Student: The target is a leucine-rich repeat-containing N-terminal plant-type domain-containing protein from Brassicaceae, possibly just one domain of it.

Its sequence is: MSSPQLSKLDFSYNDFSGHIFQGLGRCLRLSVLRAGFNNLSGEIPSDIYNLSKLEQLFLPANQLTGKIDNNITRLKKLTSLELYFNHLEGEIPMDIGKLSSLQLHINNLTGLRALAF

The starting design, a 73-residue minibinder, is: PTVEESFEEFVARYRAAKAQLDATDDPDEKEELVEALGDDFVEQVRGLGTSEEKRELHDRFIVYYNDFVRAAQ

Predicted structure:
Amino acid sequence: MSSPQLSKLDFSYNDFSGHIFQGLGRCLRLSVLRAGFNNLSGEIPSDIYNLSKLEQLFLPANQLTGKIDNNITRLKKLTSLELYFNHLEGEIPMDIGKLSSLQLHINNLTGLRALAF
Amino acid sequence: PTVEESFEEFVARYRAAKAQLDATDDPDEKEELVEALGDDFVEQVRGLGTSEEKRELHDRFIVYYNDFVRAAQ
Repeated sequence: MSSPQLSKLDFSYNDFSGHIFQGLGRCLRLSVLRAGFNNLSGEIPSDIYNLSKLEQLFLPANQLTGKIDNNITRLKKLTSLELYFNHLEGEIPMDIGKLSSLQLHINNLTGLRALAF
Repeated sequence: PTVEESFEEFVARYRAAKAQLDATDDPDEKEELVEALGDDFVEQVRGLGTSEEKRELHDRFIVYYNDFVRAAQ
């Protein structure tokens, strides 16, 4: 599914389940993706990292798994990344500090599991 | 429960957890306290009936939770 005019998508605080839609990476104008407090499962789809205009990624309080992909650093406009209260594992990507506008929201990833070395 | 009732219950739990956090230097215990408070946060938000109530409670809770996380670091 793609909509060349879609810039903001927020369906937070609902009962949606299943995986994040794989085709969202085709919504190239998307600056805000918010889907926190649902029952979403699976991993963050890799095509999300094509959203070069994305400023906010808000996905806390779901059942998301897997690792934070190092390709997160391709999102050069990202200012807000909220992934707490999921089942994410592994290490925070070493290059995440290159997202110079991204503050505190990364430091609040206390819901990530297996962040310890 | 109402937003107000859920908020009051969370603040009480936050205060108890903060006292435990302040009493420990063990990083593993600090992590457990952060996780437990987060689980309670999510459970209370999900227990409300409408998306508007859930958003309101989340917006109020996250300030306390972020303060707690910072204190645990």

How does it sit?

Tutor: Everything said here about structures and binding comes from computational prediction, not measurement. The binder's second and third helices lie across a surface made mostly of target loops. On helix 2, F41, V42 and V45 cover a patch formed by target F37, A61 and F85, while R46 hydrogen-bonds to target N39 and the backbone of N38 and A61.

On helix 3, S51, K54, R55 and H58 surround target Y13. R55 also forms a salt bridge with target D10, and H58 reaches target F37, F58 and Y84. Further along, binder I62 meets target Y84, and binder Y65 meets target F85.

Student: In the first round, how would binding shift with F41→M and R55→F?

Tutor: It is predicted to weaken sharply, and the binder finds no reliable placement. Methionine replaces the ring that lies against target F85, and phenylalanine cannot keep the salt bridge to target D10. Either loss could be responsible.

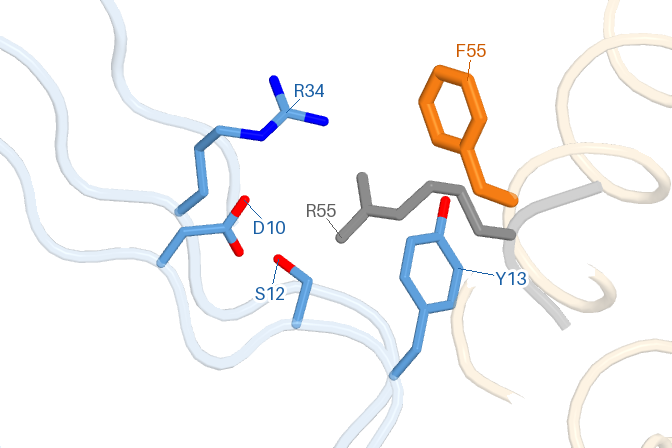
R55→F near target D10, S12, Y13 and R34, with the old side chain gray, the new one orange and target residues blue. These views use one predicted model apiece and draw its polar contacts as dashes; the description keeps to bonds found in a majority of the models.

Student: Are K54→R and I62→A favourable?

Tutor: No, they are predicted to be unfavourable. R54 stays against target Y13 and adds a salt bridge to target D15, but A62 loses touch with target Y84. The lost hydrophobic contact may outweigh the new charge pair. The starting design remains the running best.

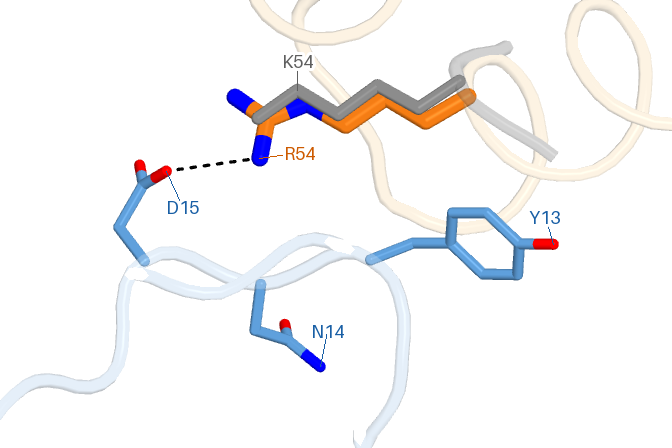
K54→R beside target Y13, N14 and D15.

Student: How would you describe the impact of Y65→I with R70→S?

Tutor: Negative, most likely. I65 still touches target F85, neither residue at binder position 70 makes a lasting contact, and the binder shifts. A broad ring may suit F85 better than a branched chain does, but the contacts don't settle it.

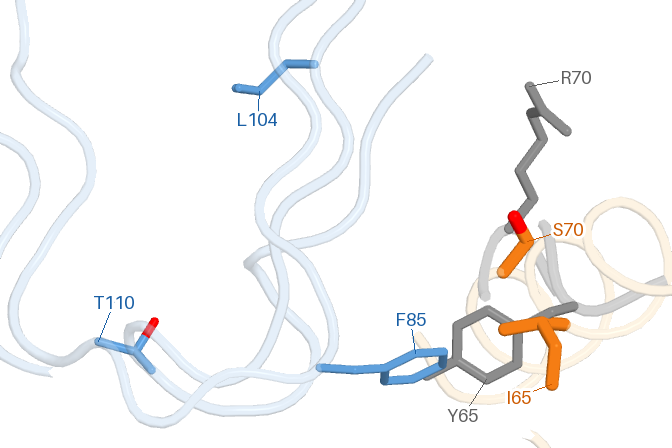
Y65→I and R70→S with target F85, L104 and T110.

Student: What would R46→K and I62→L do to binding?

Tutor: They would probably strengthen it. K46 keeps the hydrogen bonds to target N38, A61 and N39, and also rests against target F37 and A61. Lysine plausibly suits this spot because its carbon chain can cover a nonpolar surface while its tip donates hydrogen bonds. L62 keeps the contact with target Y84, and the binder settles a little differently. The mutations share the credit, and both carry forward in the new running best.

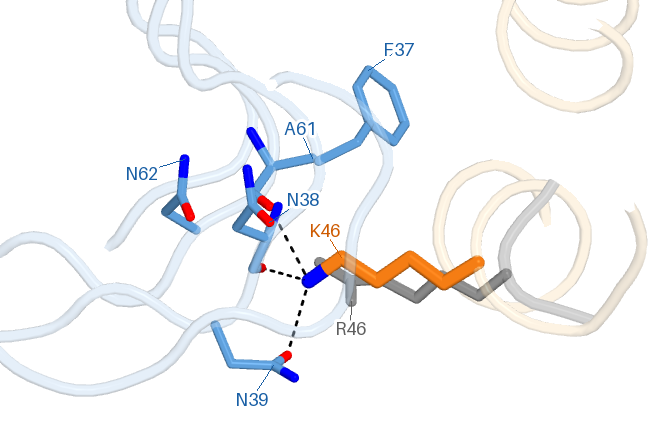
R46→K among target F37, N38, N39, A61 and N62.

Student: Do K46→N and K54→F favour binding?

Tutor: No, the prediction is strongly unfavourable, with no dependable bound arrangement. Asparagine is probably too short to span lysine's contacts, and phenylalanine puts a rigid, uncharged ring where a flexible chain lies along target Y13.

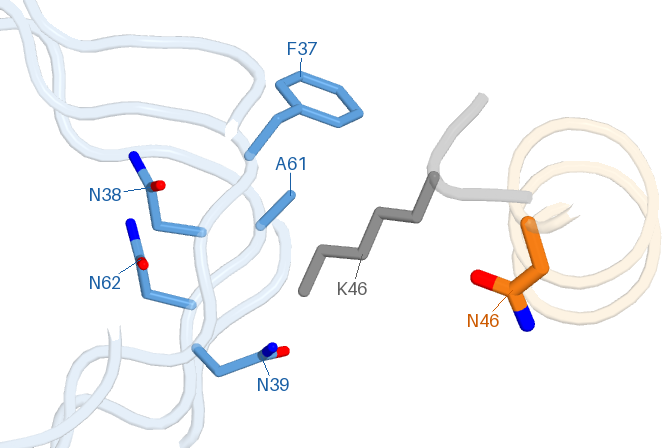
K46→N, overlaid on the earlier design's pose, with target F37, N38, N39, A61 and N62.

Student: What is the impact of H58→M and V69→D?

Tutor: Most likely very negative, and the binder's position becomes uncertain. H58 hydrogen-bonds to target Y13 and Y84 while nestling among aromatic rings, a double role methionine cannot fill. Binder V69 only grazes target T110, so I suspect the histidine's loss, though aspartate's new charge could contribute.

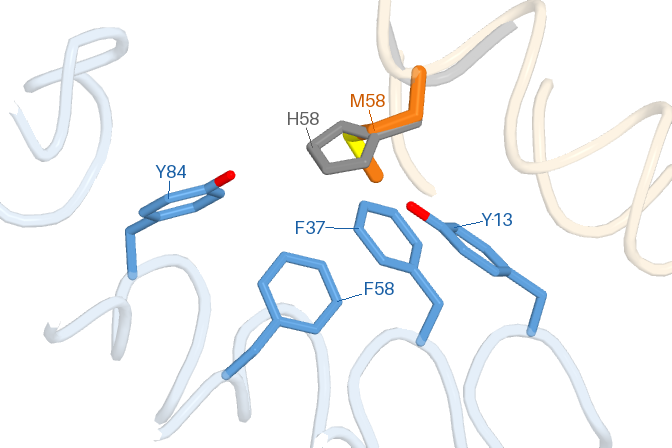
H58→M, overlaid on the earlier design's pose, with target Y13, F37, F58 and Y84.

Student: How would binding respond to K46→I and H58→I?

Tutor: It would likely weaken greatly, and no convincing complex emerges. Isoleucine's side chain offers no hydrogen bonds, either to the target loop around N38 or to target Y13 and Y84. Hydrophobic bulk alone seems a poor substitute.

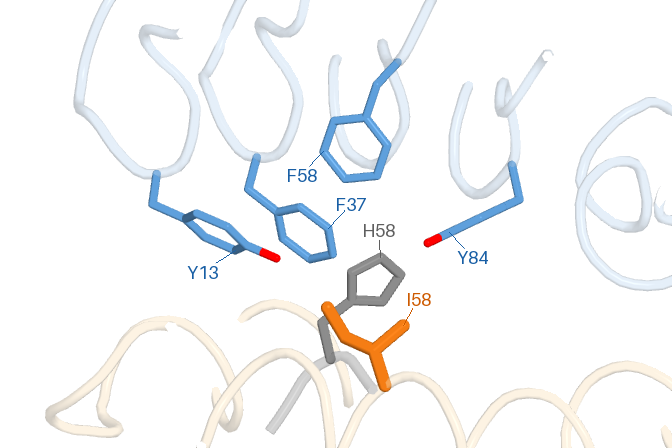
H58→I amid target Y13, F37, F58 and Y84.

Student: Would V42→I with R55→L be a favourable change?

Tutor: No, it is predicted to be highly unfavourable, with no trustworthy placement. Isoleucine adds bulk where valine meets target A61 and F85, and leucine removes the charge facing target D10. Their effects can't be separated here.

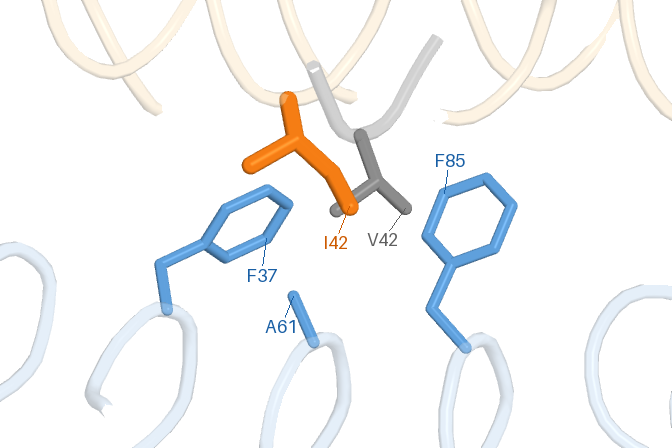
V42→I near target F37, A61 and F85.

Student: How would you rate V42→I paired with V45→F?

Tutor: Strongly negative, most likely. F45 reaches target Y13 as well as F37, but I42 keeps only target F85 and loses A61. The binder shifts, and its K46 loses the contact with target F37 and the hydrogen bonds to N38 and N39. The extra bulk may push helix 2 out of position.

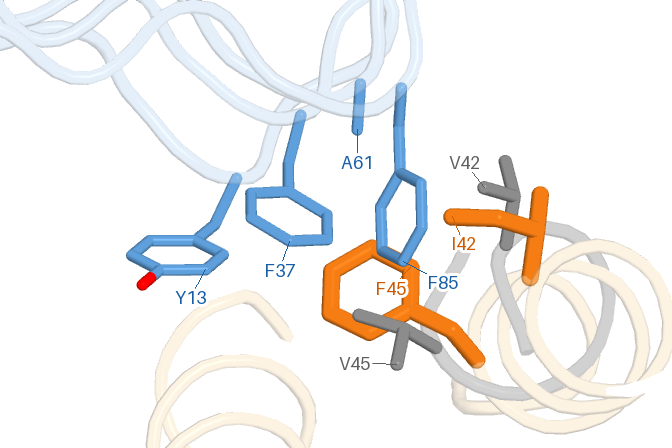
V42→I and V45→F with target Y13, F37, A61 and F85.

Student: Which way would binding move with K54→R and F61→L?

Tutor: It would probably strengthen. R54 again lies against target Y13 and pairs with target D15, this time with binder L62 covering target Y84. Binder S51 gives up its hydrogen bond to the backbone of target Y13. The salt bridge is a plausible source of the gain, but binder position 61, which has no sustained target contact before or after, could help indirectly. Both mutations join the running best.

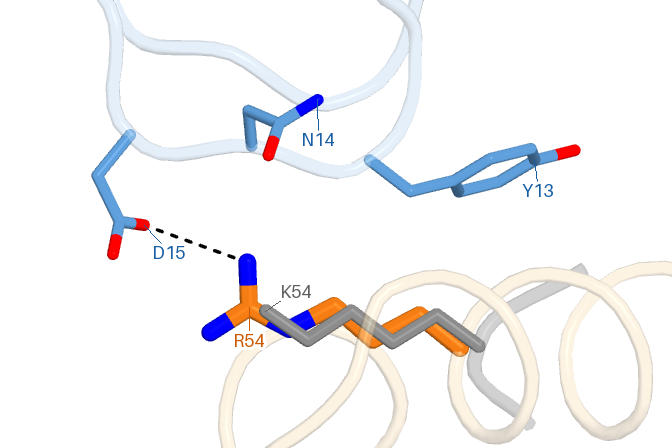
K54→R alongside target Y13, N14 and D15.

Student: Is the combination of V45→I and R55→F favourable?

Tutor: No, it is expected to be very unfavourable. I45 still meets target F37 and F55 still meets target Y13, but the salt bridge to target D10 disappears, as does binder K46's hydrogen bond to target A61. The mutation also removes a positive charge near target R34, yet any relief from repulsion seems too small to compensate.

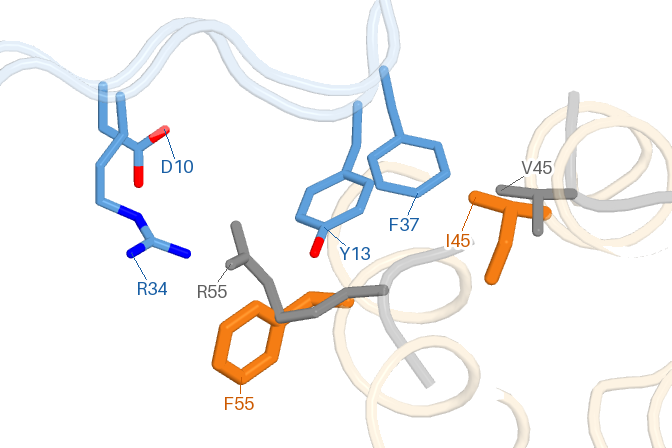
R55→F and V45→I with target D10, Y13, R34 and F37.

Student: What impact would S51→R and R54→L have?

Tutor: A negative one, most likely. R51 forms a salt bridge with target D10 and hydrogen-bonds to the backbone of D10 and S12. L54 keeps target Y13 but loses D15. The binder shifts, bringing its V45 against target Y13. Since binder R55 already pairs with D10, another arginine there may not make up for leaving D15.

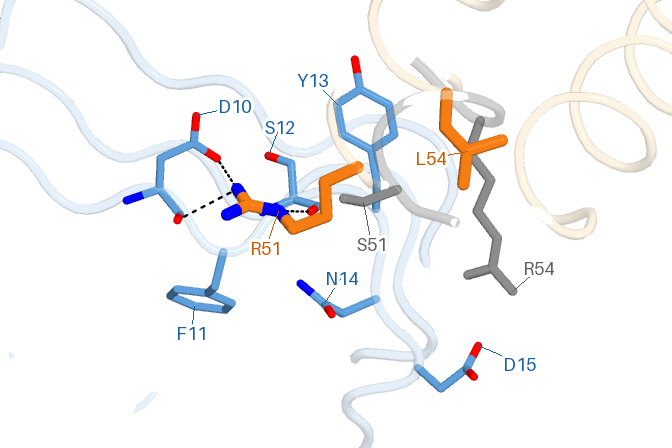
S51→R and R54→L with target D10, F11, S12, Y13, N14 and D15.

Student: How would binding change with F41→Y and S51→R?

Tutor: It would likely weaken. In the running best, F41 touches both target F37 and F85, whereas Y41 keeps only F85. R51 again reaches target D10 and S12, and touches Y13. Binder H58 gains packing against target Y84 but loses its hydrogen bond to Y13. The added contacts may come at the expense of more useful ones.

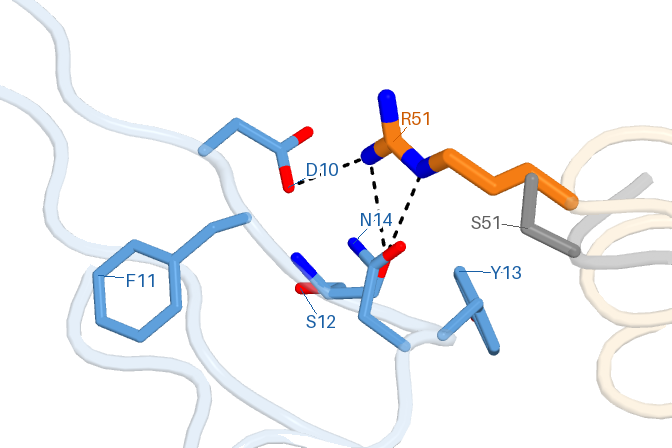
S51→R near target D10, F11, S12, Y13 and N14.

Student: Would K46→N and H58→Y be favourable?

Tutor: No, they are predicted to be severely unfavourable. N46 only brushes target F37, with lysine's hydrogen bonds gone. Y58 keeps target F37 and F58, reaches P60 and hydrogen-bonds to E82, but abandons Y13 and Y84. The binder shifts, its Y65 and N66 pick up target Y84, and its R54 loses target D15. The new arrangement apparently cannot replace the old hydrogen-bond network.

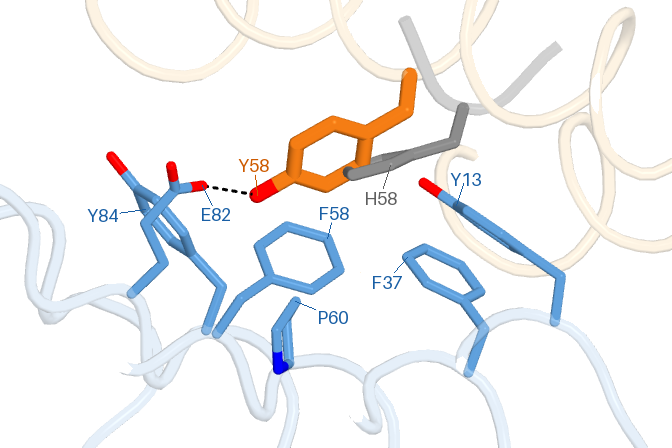
H58→Y with target Y13, F37, F58, P60, E82 and Y84.

Student: How would you describe the effect of R55→P and Y65→F?

Tutor: Most likely very negative, with no well-defined binding position. Proline removes the charge facing target D10 and tends to disrupt helices. F65 retains a ring that could meet target F85, so proline is the likelier cause, though that is an inference.

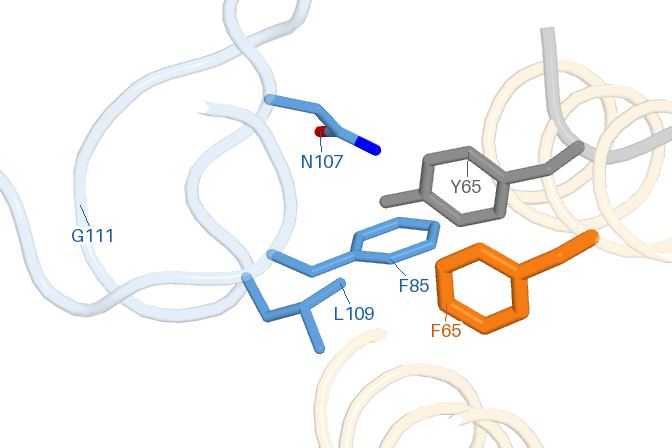
Y65→F near target F85, N107, L109 and G111.

Student: How would binding shift with S51→W and R55→Y?

Tutor: It would probably weaken a great deal. Both new rings lie against target Y13, but neither replaces the salt bridge to target D10. Extra aromatic surface does not appear to stand in for the charge.

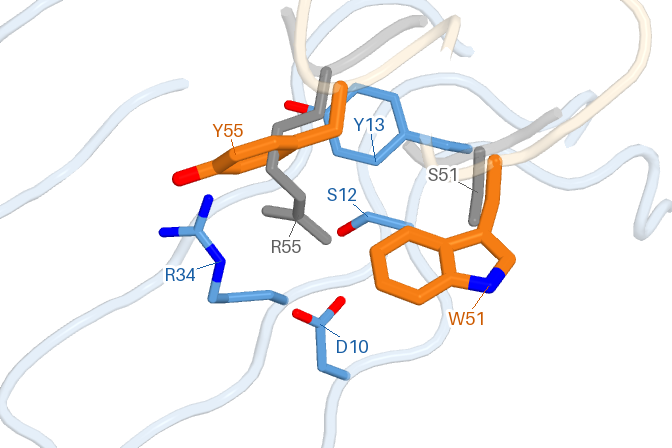
R55→Y and S51→W with target D10, S12, Y13 and R34.

Student: Are F41→L and R55→Y favourable together?

Tutor: No, the prediction is strongly unfavourable. L41 preserves the contacts with target F37 and F85, Y55 touches target Y13, and binder H58 gains packing against target Y84. The conspicuous loss is again the salt bridge to target D10, which points to binder position 55 without isolating it.

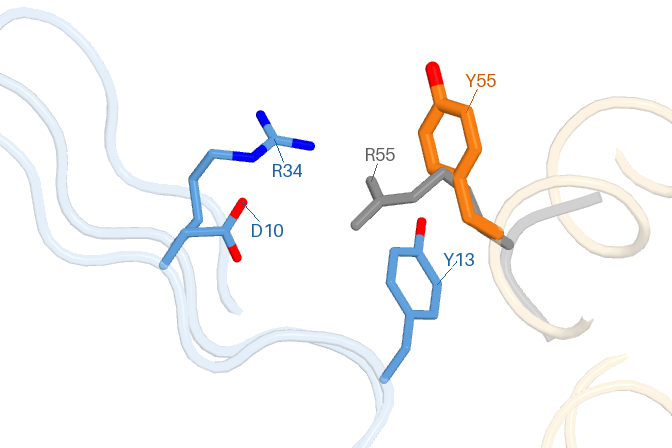
R55→Y beside target D10, Y13 and R34.

Student: Which design comes out best overall?

Tutor: The one carrying R46→K, K54→R, F61→L and I62→L. It is predicted to bind far better than the starting design, with a confidently modelled interface in which binder V69 also touches target R113.

Its sequence is: PTVEESFEEFVARYRAAKAQLDATDDPDEKEELVEALGDDFVEQVKGLGTSEERRELHDRLLVYYNDFVRAAQ

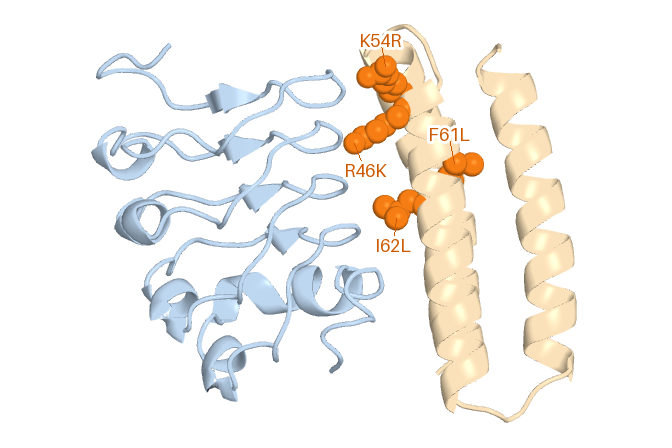
The whole final complex, with the target pale blue, the binder pale orange and the side chains that differ from the start as orange spheres.

Student: What does this target want from a binder?

Tutor: The predictions favour a close hydrophobic fit over the target's aromatic residues, held by well-placed polar side chains. The mutations come in pairs, so each preference is an inference.

On helix 3, they favour R55 for target D10, R54 for target D15, and H58 for the aromatic cluster, where it hydrogen-bonds to target Y13 and Y84. Every variant that replaces R55 or H58 is predicted to be far worse. Binder position 51 fares best as a small serine, position 62 as an aliphatic residue long enough to reach target Y84, such as leucine, and position 65 as tyrosine against target F85.

On helix 2, they favour F41 and the compact V42 and V45 over target F37, A61 and F85, with K46 reaching the loop at target N38 and N39.

They argue against enlarging those valines, putting asparagine or isoleucine at binder position 46, shrinking position 62 to alanine, and trading the interface's salt bridges and hydrogen bonds for hydrophobic bulk.